Stepwise substitutions in a nanobody against a NIPSNAP family protein from Roseobacter

Target, a NIPSNAP family containing protein from Roseobacter: MITCTVRYEIDPAKLDAFERYARFWLYKIPAMGGTHHGYHMPHEGPNDIAYCHFSFPSLAAYEDYRARMWEDAECLAAYAFATETQCIRRYDRSFTRPVLDGKTPAELGLM
Starting nanobody, numbered like the target in simple sequence order: QVQLVESGGGLVQPGRSLRLSCAASGYPLSFLVTAWYRQAPGKQRELVASINVIDGKKYADSVKGRFTISRDNGKNTVYLQMNSLKPEDTAVYYCNVARGKYWGQGTQVTVSS

The predicted pose of the binder on its target:
């Protein structure tokens, strides 16, 4: 399993637009074979930083997801929505290997 | 909890228009998927139109070009503008929020000469 983490620099005047964008992906990524771990909106600290985490079984599965995403009308509309609202100023994407690997602590014998 | 109140149904002649309203309370509709369903007597409930969290819209083939779904976030209300109404549009129309989680009571639309 591989986890994608996205760090968003957002426009704090457009938090509602960004949250609408995030809510789209919260259902769309699972519909396209991923596991979504959630979005995290600014609360205390920087007023313009958000994070999300989602996973696929492998980088190959993620690459397949990306190819399908660019052919999907709803995904293209989400990209257009983010562009038109200008809610995202910048983002960074990184990939990590999750220690739980889709299991619970009990399933790993830690509890 | 989301509470939904539909309105705007009635009896109309073919070719006329109606606007259905679904007023929501308890949560912003802009953060939820909202849909209109309809159920004619003896038929299963069918999707008519939906609007997603980024204003993406979908329509049943039978209503495309005649019906328009919209959302007013300030009033927390979703509308269905129904133009060029036909007798086959006769049904109870239901507002649905969060992909089947919350339903309104329904409003009757009857299209008859």
């Amino acid at each position: 399993m591989i986890t994608c983490t996205v760090r968003y620099e957002i426009d704090p005047a457009k938090l509602d637009a960004f949250e609408r964008y995030a809510r789209f992906w919260l259902y769309k990524i699972p519909a396209m074979g991923g596991t979504h771990h959630g979005y995290h909106m600014p609360h205390e600290g920087p007023n313009d930083i958000a994070y999300c985490h989602f996973s696929f079984p492998s980088l190959a599965a993620y690459e397949d997801y990306r190819a399908r995403m660019w052919e999907d009308a709803e995904c293209l509309a989400a990209y257009a929505f983010a562009t038109e609202t200008q809610c995202i100023r910048r983002y960074d994407r990184s990939f990590t290997r999750p220690v739980l690997d889709g299991k619970t602590p009990a399933e790993l014998g830690l509890m | 909890q989301v509470q939904l109140v539909e309105s705007g149904g009635g009896l109309v002649q073919p070719g006329r228009s109606l606007r259905l309203s679904c007023a929501a309370s308890g949560y912003p509709l802009s953060f939820l998927v909202t849909a209109w369903y309809r159920q004619a007597p003896g038929k299963q409930r069918e999707l008519v139109a939906s609007i997603n969290v980024i204003d993406g819209k979908k329509y049943a083939d039978s209503v495309k070009g005649r019906f328009t779904i919209s959302r007013d976030n300030g009033k927390n209300t979703v509308y269905l503008q129904m133009n060029s109404l036909k007798p086959e549009d006769t049904a109870v129309y239901y507002c649905n929020v969060a992909r089947g989680k919350y339903w309104g009571q329904g409003t009757q639309v009857t299209v008859s000469s």
The structures described here are computed, and so is every reported effect on binding; none of it has been measured in an experiment.

Step 1 makes two substitutions in CDR1 of the starting nanobody, Tyr27Leu/Phe31Arg. In this first template, the binder's Tyr27 hydrogen-bonds to the target's Arg23 and rests against it. Phe31 lies over the target's Glu19, Arg20 and Arg23, and its backbone also hydrogen-bonds to Arg23. The double variant is expected to be a weaker binder, so the starting nanobody remains the template. Its pose is too uncertain for new contacts to be read. A likely reason is that leucine cannot replace tyrosine's hydrogen bond, while arginine brings positive charge close to two target arginines. The two changes came together, so their shares are unknown.

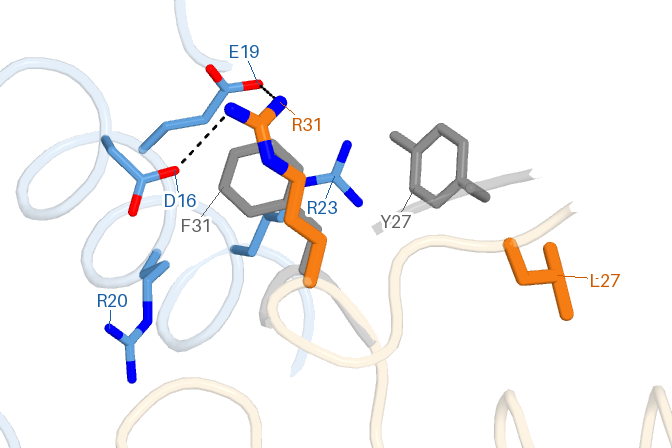
Tyr27Leu/Phe31Arg, with the old side chains in gray, the new ones in orange and the target's Asp16, Glu19, Arg20 and Arg23 in blue. Here and below, any dashes link polar atoms that lie close in one sampled model; the text follows the consensus of the predictions, so the two can differ.

Step 2 is Ser30Tyr, also in CDR1. Serine here is a small side chain that only just reaches the target's Arg20. The substitution is expected to help, and the variant carrying Tyr30 becomes the template. In the model, the tyrosine hydrogen-bonds to the target's Asp16 and covers both Asp16 and Arg20. Its larger, aromatic side chain, which still has a polar hydroxyl, probably makes use of surface that serine leaves open.

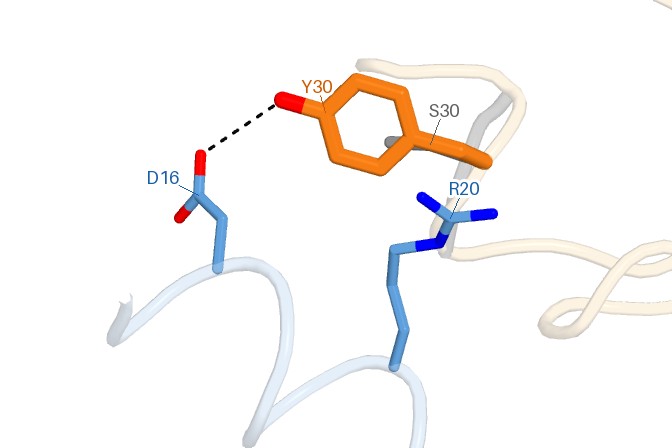
Ser30Tyr, shown with the target's Asp16 and Arg20.

Step 3 pairs a CDR1 substitution with one in CDR2, Tyr30Asp/Ile54Ala. Tyr30 holds the contacts with Asp16 and Arg20 just described. Ile54 sits in a greasy patch of the target made by Phe24, Ala77, Ala78 and Phe81. The pair is expected to hurt binding badly, and the template stays as it was. No reliable contacts can be given for either new residue. Aspartate would put a negative charge near the target's Asp16, and alanine offers much less surface to the greasy patch. Either could plausibly contribute, and this step cannot separate them.

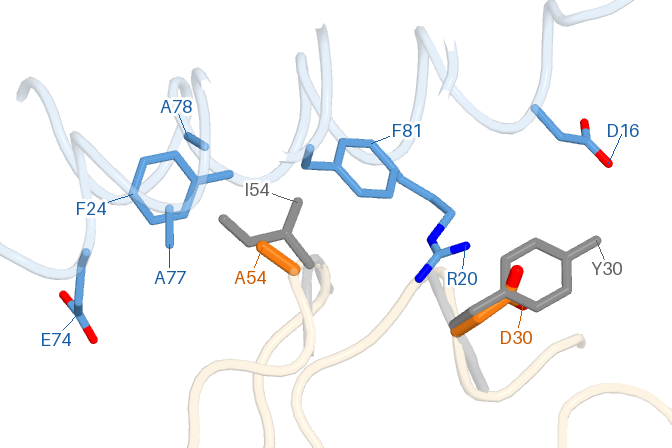
Tyr30Asp/Ile54Ala, with the variant laid onto the earlier design's pose, near the target's Asp16, Arg20, Phe24, Glu74, Ala77, Ala78 and Phe81.

Step 4 changes position 54 alone, Ile54Thr. The isoleucine being replaced touches the target's Phe24, Ala77, Ala78 and Phe81, all of them nonpolar. On its own, this substitution is expected to make a much weaker binder, and isoleucine is kept. The model does not settle on a dependable placement for the threonine. Threonine is smaller than isoleucine and carries a polar hydroxyl, which probably suits such nonpolar surroundings poorly.

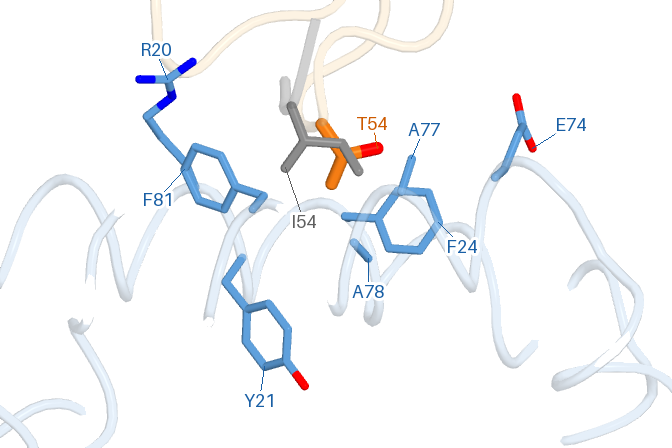
Ile54Thr, with the variant laid onto the earlier design's pose, near the target's Arg20, Tyr21, Phe24, Glu74, Ala77, Ala78 and Phe81.

Step 5 returns to CDR1 with Phe31Tyr. In the current template, Phe31 lies against the target's Asp16, Glu19, Arg20 and Arg23, and its backbone hydrogen bond to Arg23 is in place. Little changes: the variant is expected to bind about as well as the template, which is not replaced. The tyrosine gains hydrogen bonds to Asp16 and Glu19, still covers Glu19, Arg20 and Arg23, and keeps the backbone bond. The aromatic ring common to both residues may be what matters most here, with the added hydroxyl bringing no clear net gain.

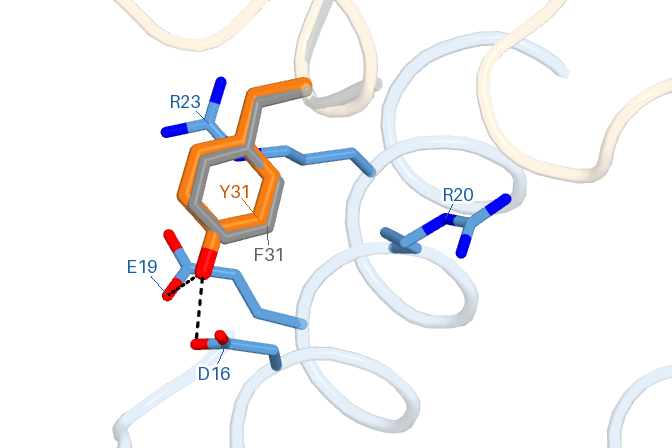
Phe31Tyr, shown with the target's Asp16, Glu19, Arg20 and Arg23.

Step 6 is Asp55Arg in CDR2. The binder's Asp55 forms a salt bridge with the target's Arg20. Reversing its charge is expected to hurt binding severely, so Asp55 stays in the template. The variant's pose is not trustworthy enough to describe its contacts. The simplest inference is electrostatic: an attraction between opposite charges gives way to two arginines facing each other, at a spot where the binder's framework Arg71 already lies near Arg20.

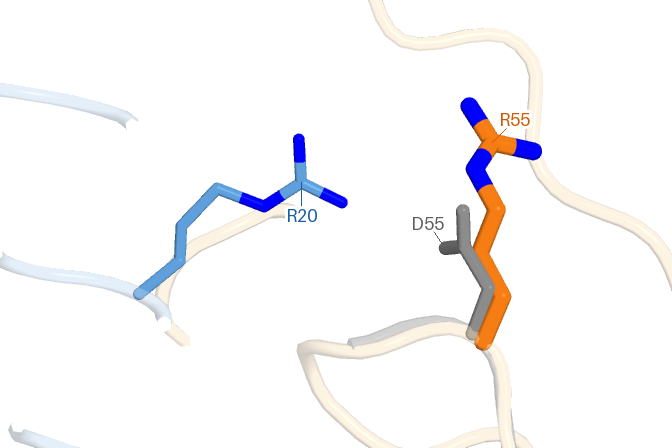
Asp55Arg, with the variant laid onto the earlier design's pose, near the target's Arg20.

Step 7 places two tryptophans, Tyr27Trp/Val53Trp, one in CDR1 and one in CDR2. Tyr27 hydrogen-bonds to the target's Arg23. Val53 fits against Arg23 and Phe24, and its backbone hydrogen-bonds to Arg20. Together the substitutions are predicted to give a much weaker binder, and neither is carried forward. Contacts for the new residues cannot be assigned with confidence. Tryptophan is far bulkier than valine, so crowding at position 53 is one possible cause, but the effect of Trp27 cannot be told apart from it.

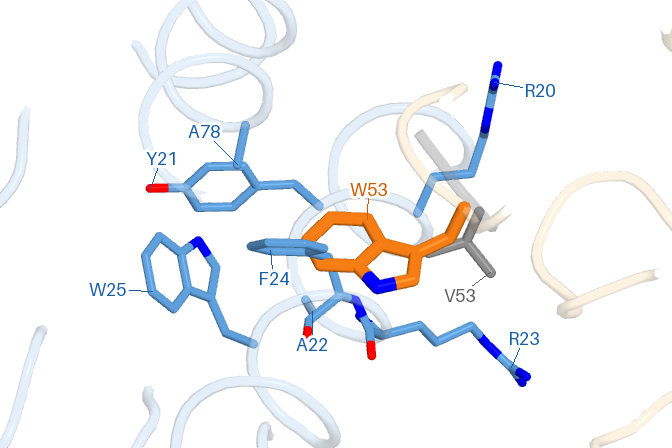
Tyr27Trp/Val53Trp, with the variant laid onto the earlier design's pose, near the target's Arg20, Tyr21, Ala22, Arg23, Phe24, Trp25 and Ala78.

Step 8 is Tyr30Leu, a single change at the CDR1 position that hydrogen-bonds to the target's Asp16 and covers Asp16 and Arg20. The variant is expected to be a weaker binder than the template, and the tyrosine remains. Where the leucine would settle is unclear from the model. Leucine is nonpolar and cannot hydrogen-bond through its side chain, which probably makes it a poor partner for two charged residues.

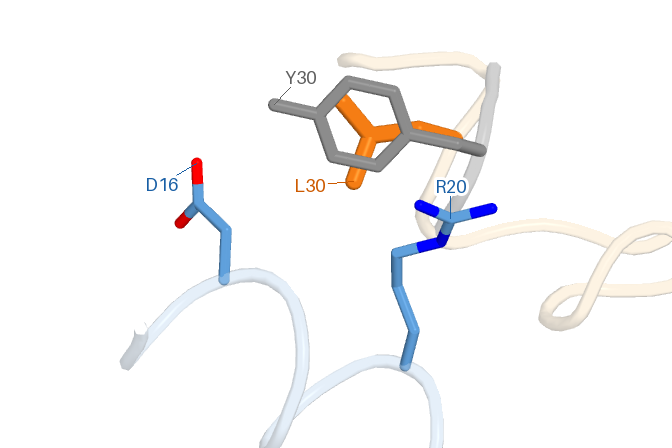
Tyr30Leu, shown with the target's Asp16 and Arg20.

Step 9 combines Phe31Val in CDR1 with Val53Met in CDR2. Phe31 spreads over the target's Asp16, Glu19, Arg20 and Arg23, with its backbone bonded to Arg23. Val53 touches Arg23 and Phe24, and its backbone is bonded to Arg20. The pair is expected to hurt binding badly, and the template is unchanged. The contacts of Val31 and Met53 remain unresolved. Valine lacks the ring and much of the surface of phenylalanine, while methionine is longer than valine; the loss cannot be divided between them.

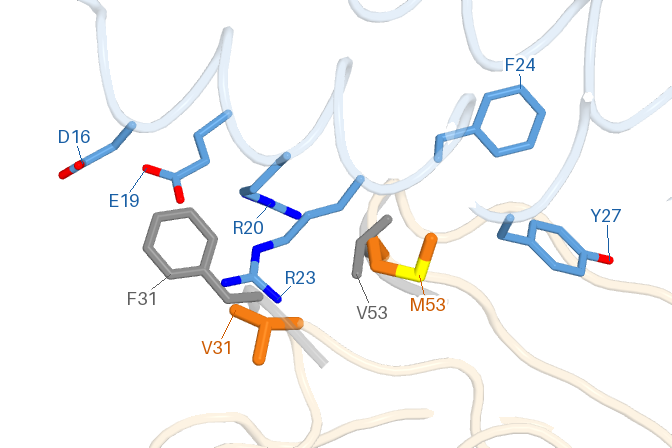
Phe31Val/Val53Met, shown with the target's Asp16, Glu19, Arg20, Arg23, Phe24 and Tyr27.

Step 10 is Ile54Leu, exchanging one greasy CDR2 side chain for another of the same size. The isoleucine contacts the target's Phe24, Ala77, Ala78 and Phe81. Even this mild substitution is expected to give a weaker binder, and Ile54 is retained. The modelled leucine still meets Phe24, Ala78 and Phe81, but it loses Ala77 and touches Arg20 instead. Since size and polarity hardly change, the difference in branching is the likeliest reason, with isoleucine's shape the better match.

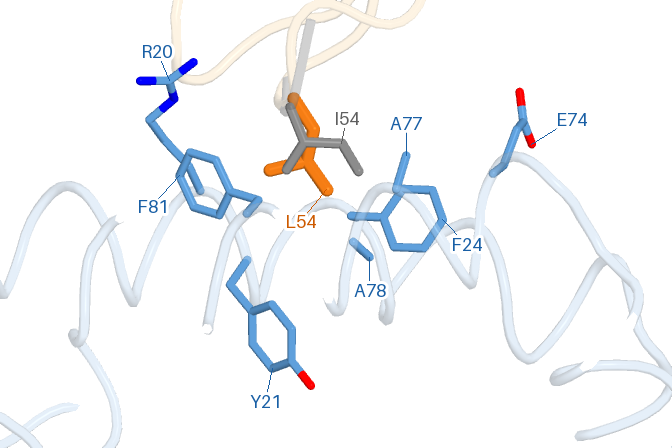
Ile54Leu, shown with the target's Arg20, Tyr21, Phe24, Glu74, Ala77, Ala78 and Phe81.

Step 11 is Tyr30Ile, again at the residue that hydrogen-bonds to the target's Asp16 and lies against Asp16 and Arg20. The variant is expected to be a much weaker binder, so Tyr30 is kept. The isoleucine has no well-defined modelled position. Like leucine, it has neither an aromatic ring nor a polar group to offer the charged pair, though the contacts do not explain why it is expected to fare worse than leucine.

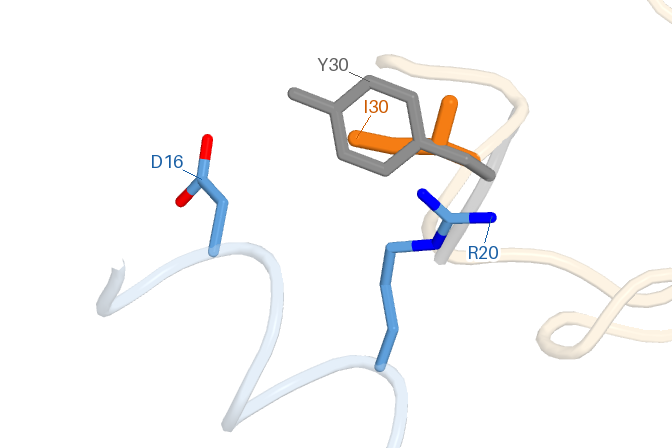
Tyr30Ile, with the variant laid onto the earlier design's pose, near the target's Asp16 and Arg20.

Step 12 makes two CDR1 substitutions, Tyr30Phe/Leu32Arg. Tyr30 has the contacts with Asp16 and Arg20 already given, while Leu32 only grazes the target's Arg23. The combination is expected to hurt binding a great deal, and the template stands. Neither new side chain can be placed with confidence. Phenylalanine keeps the ring but loses the hydroxyl, and Arg32 adds positive charge near the target's Arg23. Because both occur together, this step does not show how much the hydroxyl matters by itself.

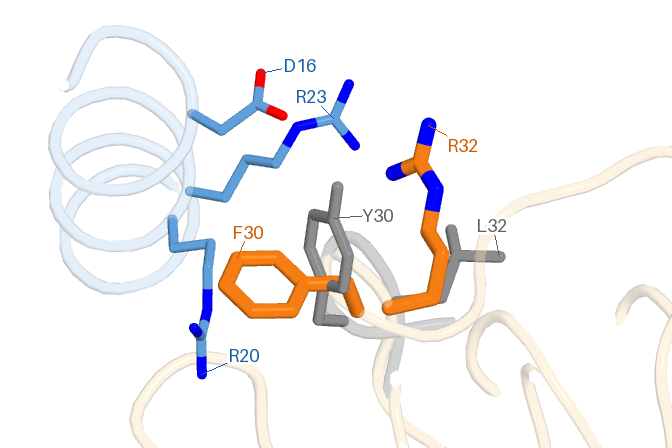
Tyr30Phe/Leu32Arg, with the variant laid onto the earlier design's pose, near the target's Asp16, Arg20 and Arg23.

Step 13 is Val53Ile, a small enlargement in CDR2. Val53 nestles against the target's Arg23 and Phe24, and its backbone hydrogen-bonds to Arg20. The variant is expected to bind much more weakly, and valine stays. Its contacts cannot be read from the model. Isoleucine is just as greasy as valine and only slightly larger, so limited space is a reasonable inference, though not one the contacts confirm.

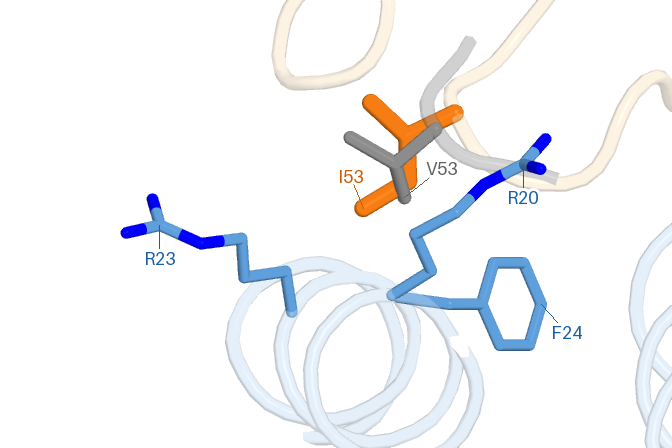
Val53Ile, shown with the target's Arg20, Arg23 and Phe24.

Step 14 goes the other way in size at the same position, Val53Ala. The valine's contacts with Arg23 and Phe24, and its backbone bond to Arg20, are the ones at stake. This substitution, too, is expected to hurt binding badly, and the template keeps Val53. No firm contacts emerge for the alanine. It offers less nonpolar surface than valine, which may leave the site underfilled.

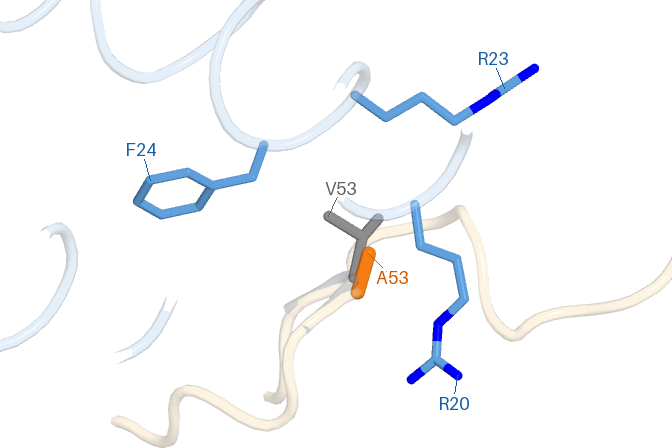
Val53Ala, with the variant laid onto the earlier design's pose, near the target's Arg20, Arg23 and Phe24.

Step 15 is Tyr30Glu in CDR1. It replaces the tyrosine that hydrogen-bonds to the target's Asp16 and rests on Asp16 and Arg20. The variant is expected to be a weaker binder, and Tyr30 is carried on. The glutamate's contacts are not defined well enough to report. Its negative charge could attract Arg20 but would be repelled by Asp16, and that repulsion is a probable part of the cost.

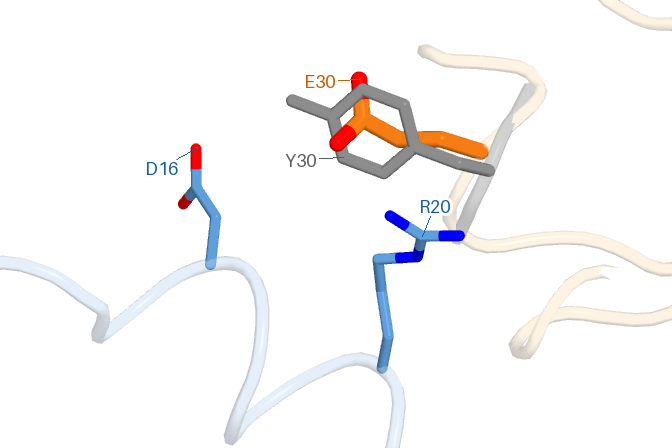
Tyr30Glu, shown with the target's Asp16 and Arg20.

Step 16 is Gly56Phe, in CDR2. Glycine has no side chain, and here it makes no lasting contact with the target. The substitution is expected to help, and the variant with Phe56 becomes the new template. The phenylalanine lies across the target's Ala73, Glu74 and Ala77, and the binder's neighboring Lys58 now also rests against Glu74. The gain probably comes from new nonpolar contact, particularly with the two alanines, where there was none before.

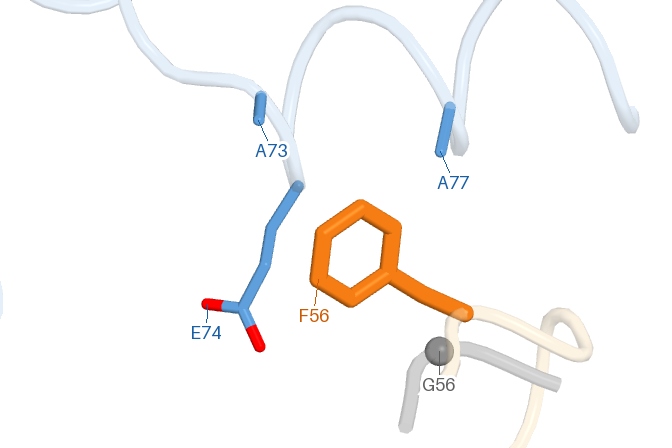
Gly56Phe, shown with the target's Ala73, Glu74 and Ala77.

Step 17 is Phe31Asn in CDR1, made on the template that now contains Phe56. Phe31 covers the target's Asp16, Glu19, Arg20 and Arg23, and its backbone hydrogen-bonds to Arg23. The variant is expected to be a weaker binder, so Phe31 remains. The asparagine touches only Arg23, and the backbone bond is gone. Elsewhere, Tyr30 loses its contacts with Asp16 and Lys58 no longer rests on Glu74, although the binder's Asn52 gains a hydrogen bond to Glu74. A small polar side chain probably cannot replace the broad aromatic surface.

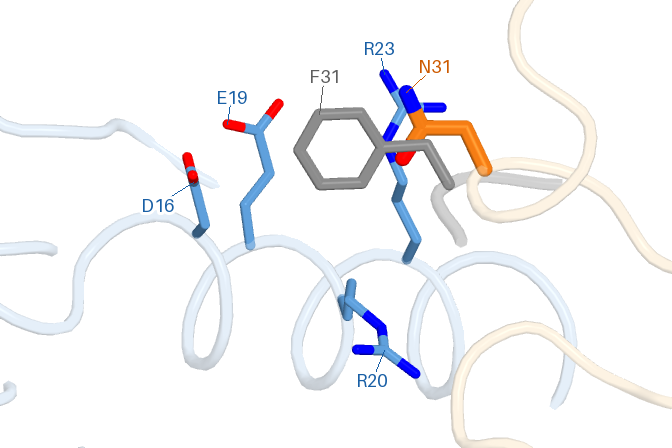
Phe31Asn, shown with the target's Asp16, Glu19, Arg20 and Arg23.

Step 18 joins Pro28Lys in CDR1 with Lys58Asn in CDR2. Pro28 makes no steady contact with the target, whereas Lys58 forms a salt bridge with Glu74 and lies against it. The pair is expected to make a stronger binder, and both substitutions enter the template. Lys28 forms a salt bridge with the target's Asp16, Asn58 keeps only a faint contact with Glu74, and Tyr27 again rests on Arg23. The new attraction between opposite charges at Asp16 may outweigh the one given up at Glu74, but neither substitution has been examined alone.

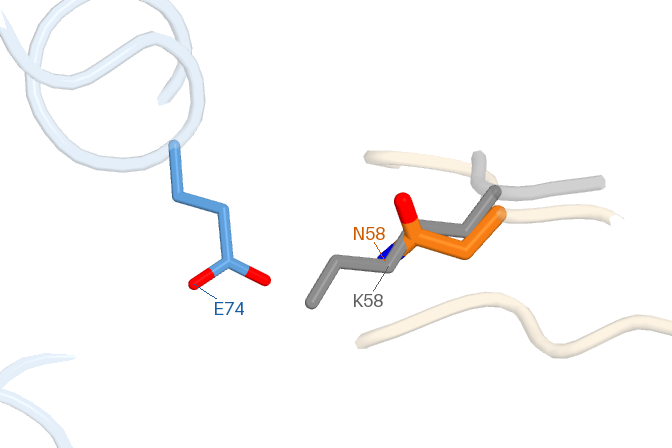
Lys58Asn, shown with the target's Glu74.

The best design overall is the one reached at step 18. It differs from the starting nanobody by Pro28Lys, Ser30Tyr, Gly56Phe and Lys58Asn, and it is expected to be a far stronger binder than that starting point.

Best design: QVQLVESGGGLVQPGRSLRLSCAASGYKLYFLVTAWYRQAPGKQRELVASINVIDFKNYADSVKGRFTISRDNGKNTVYLQMNSLKPEDTAVYYCNVARGKYWGQGTQVTVSS

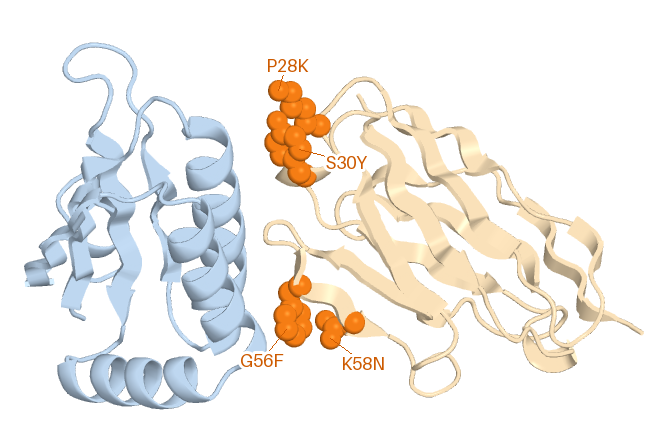
The whole final complex, with the target in pale blue, the binder in pale orange and the side chains that differ from the start as orange spheres.

For this target, the predictions favor a nanobody that meets a mixed surface, part charged and part greasy, with a matching side chain at each point. In CDR2, position 54 carries the greasy contact with Phe24, Ala77, Ala78 and Phe81. Isoleucine is favored there; leucine is expected to be weaker and threonine much weaker. Position 53 favors valine, since both the smaller alanine and the larger isoleucine are expected to cost a great deal. Position 55 favors a negative charge facing the target's Arg20, and arginine there is best avoided. At position 56, a large aromatic residue is favored over glycine because it can cover Ala73, Glu74 and Ala77.

In CDR1, position 31 favors an aromatic ring. Phenylalanine and tyrosine are expected to perform about equally, and asparagine worse. Position 30 favors tyrosine, which can meet both Asp16 and Arg20; serine, leucine, isoleucine and glutamate are all expected to be weaker. Whether its hydroxyl is essential remains open, because phenylalanine appeared there only alongside Leu32Arg.

Other lessons are less certain. Tyr27 keeps its contact with Arg23 in the best design, but it was changed only together with other residues. Lysine at position 28 is a promising partner for Asp16, though its benefit is not separated from that of Asn58. In general, the predictions advise against placing positive charge by Arg20 or negative charge by Asp16, and against altering the size or shape of the side chains at positions 53 and 54.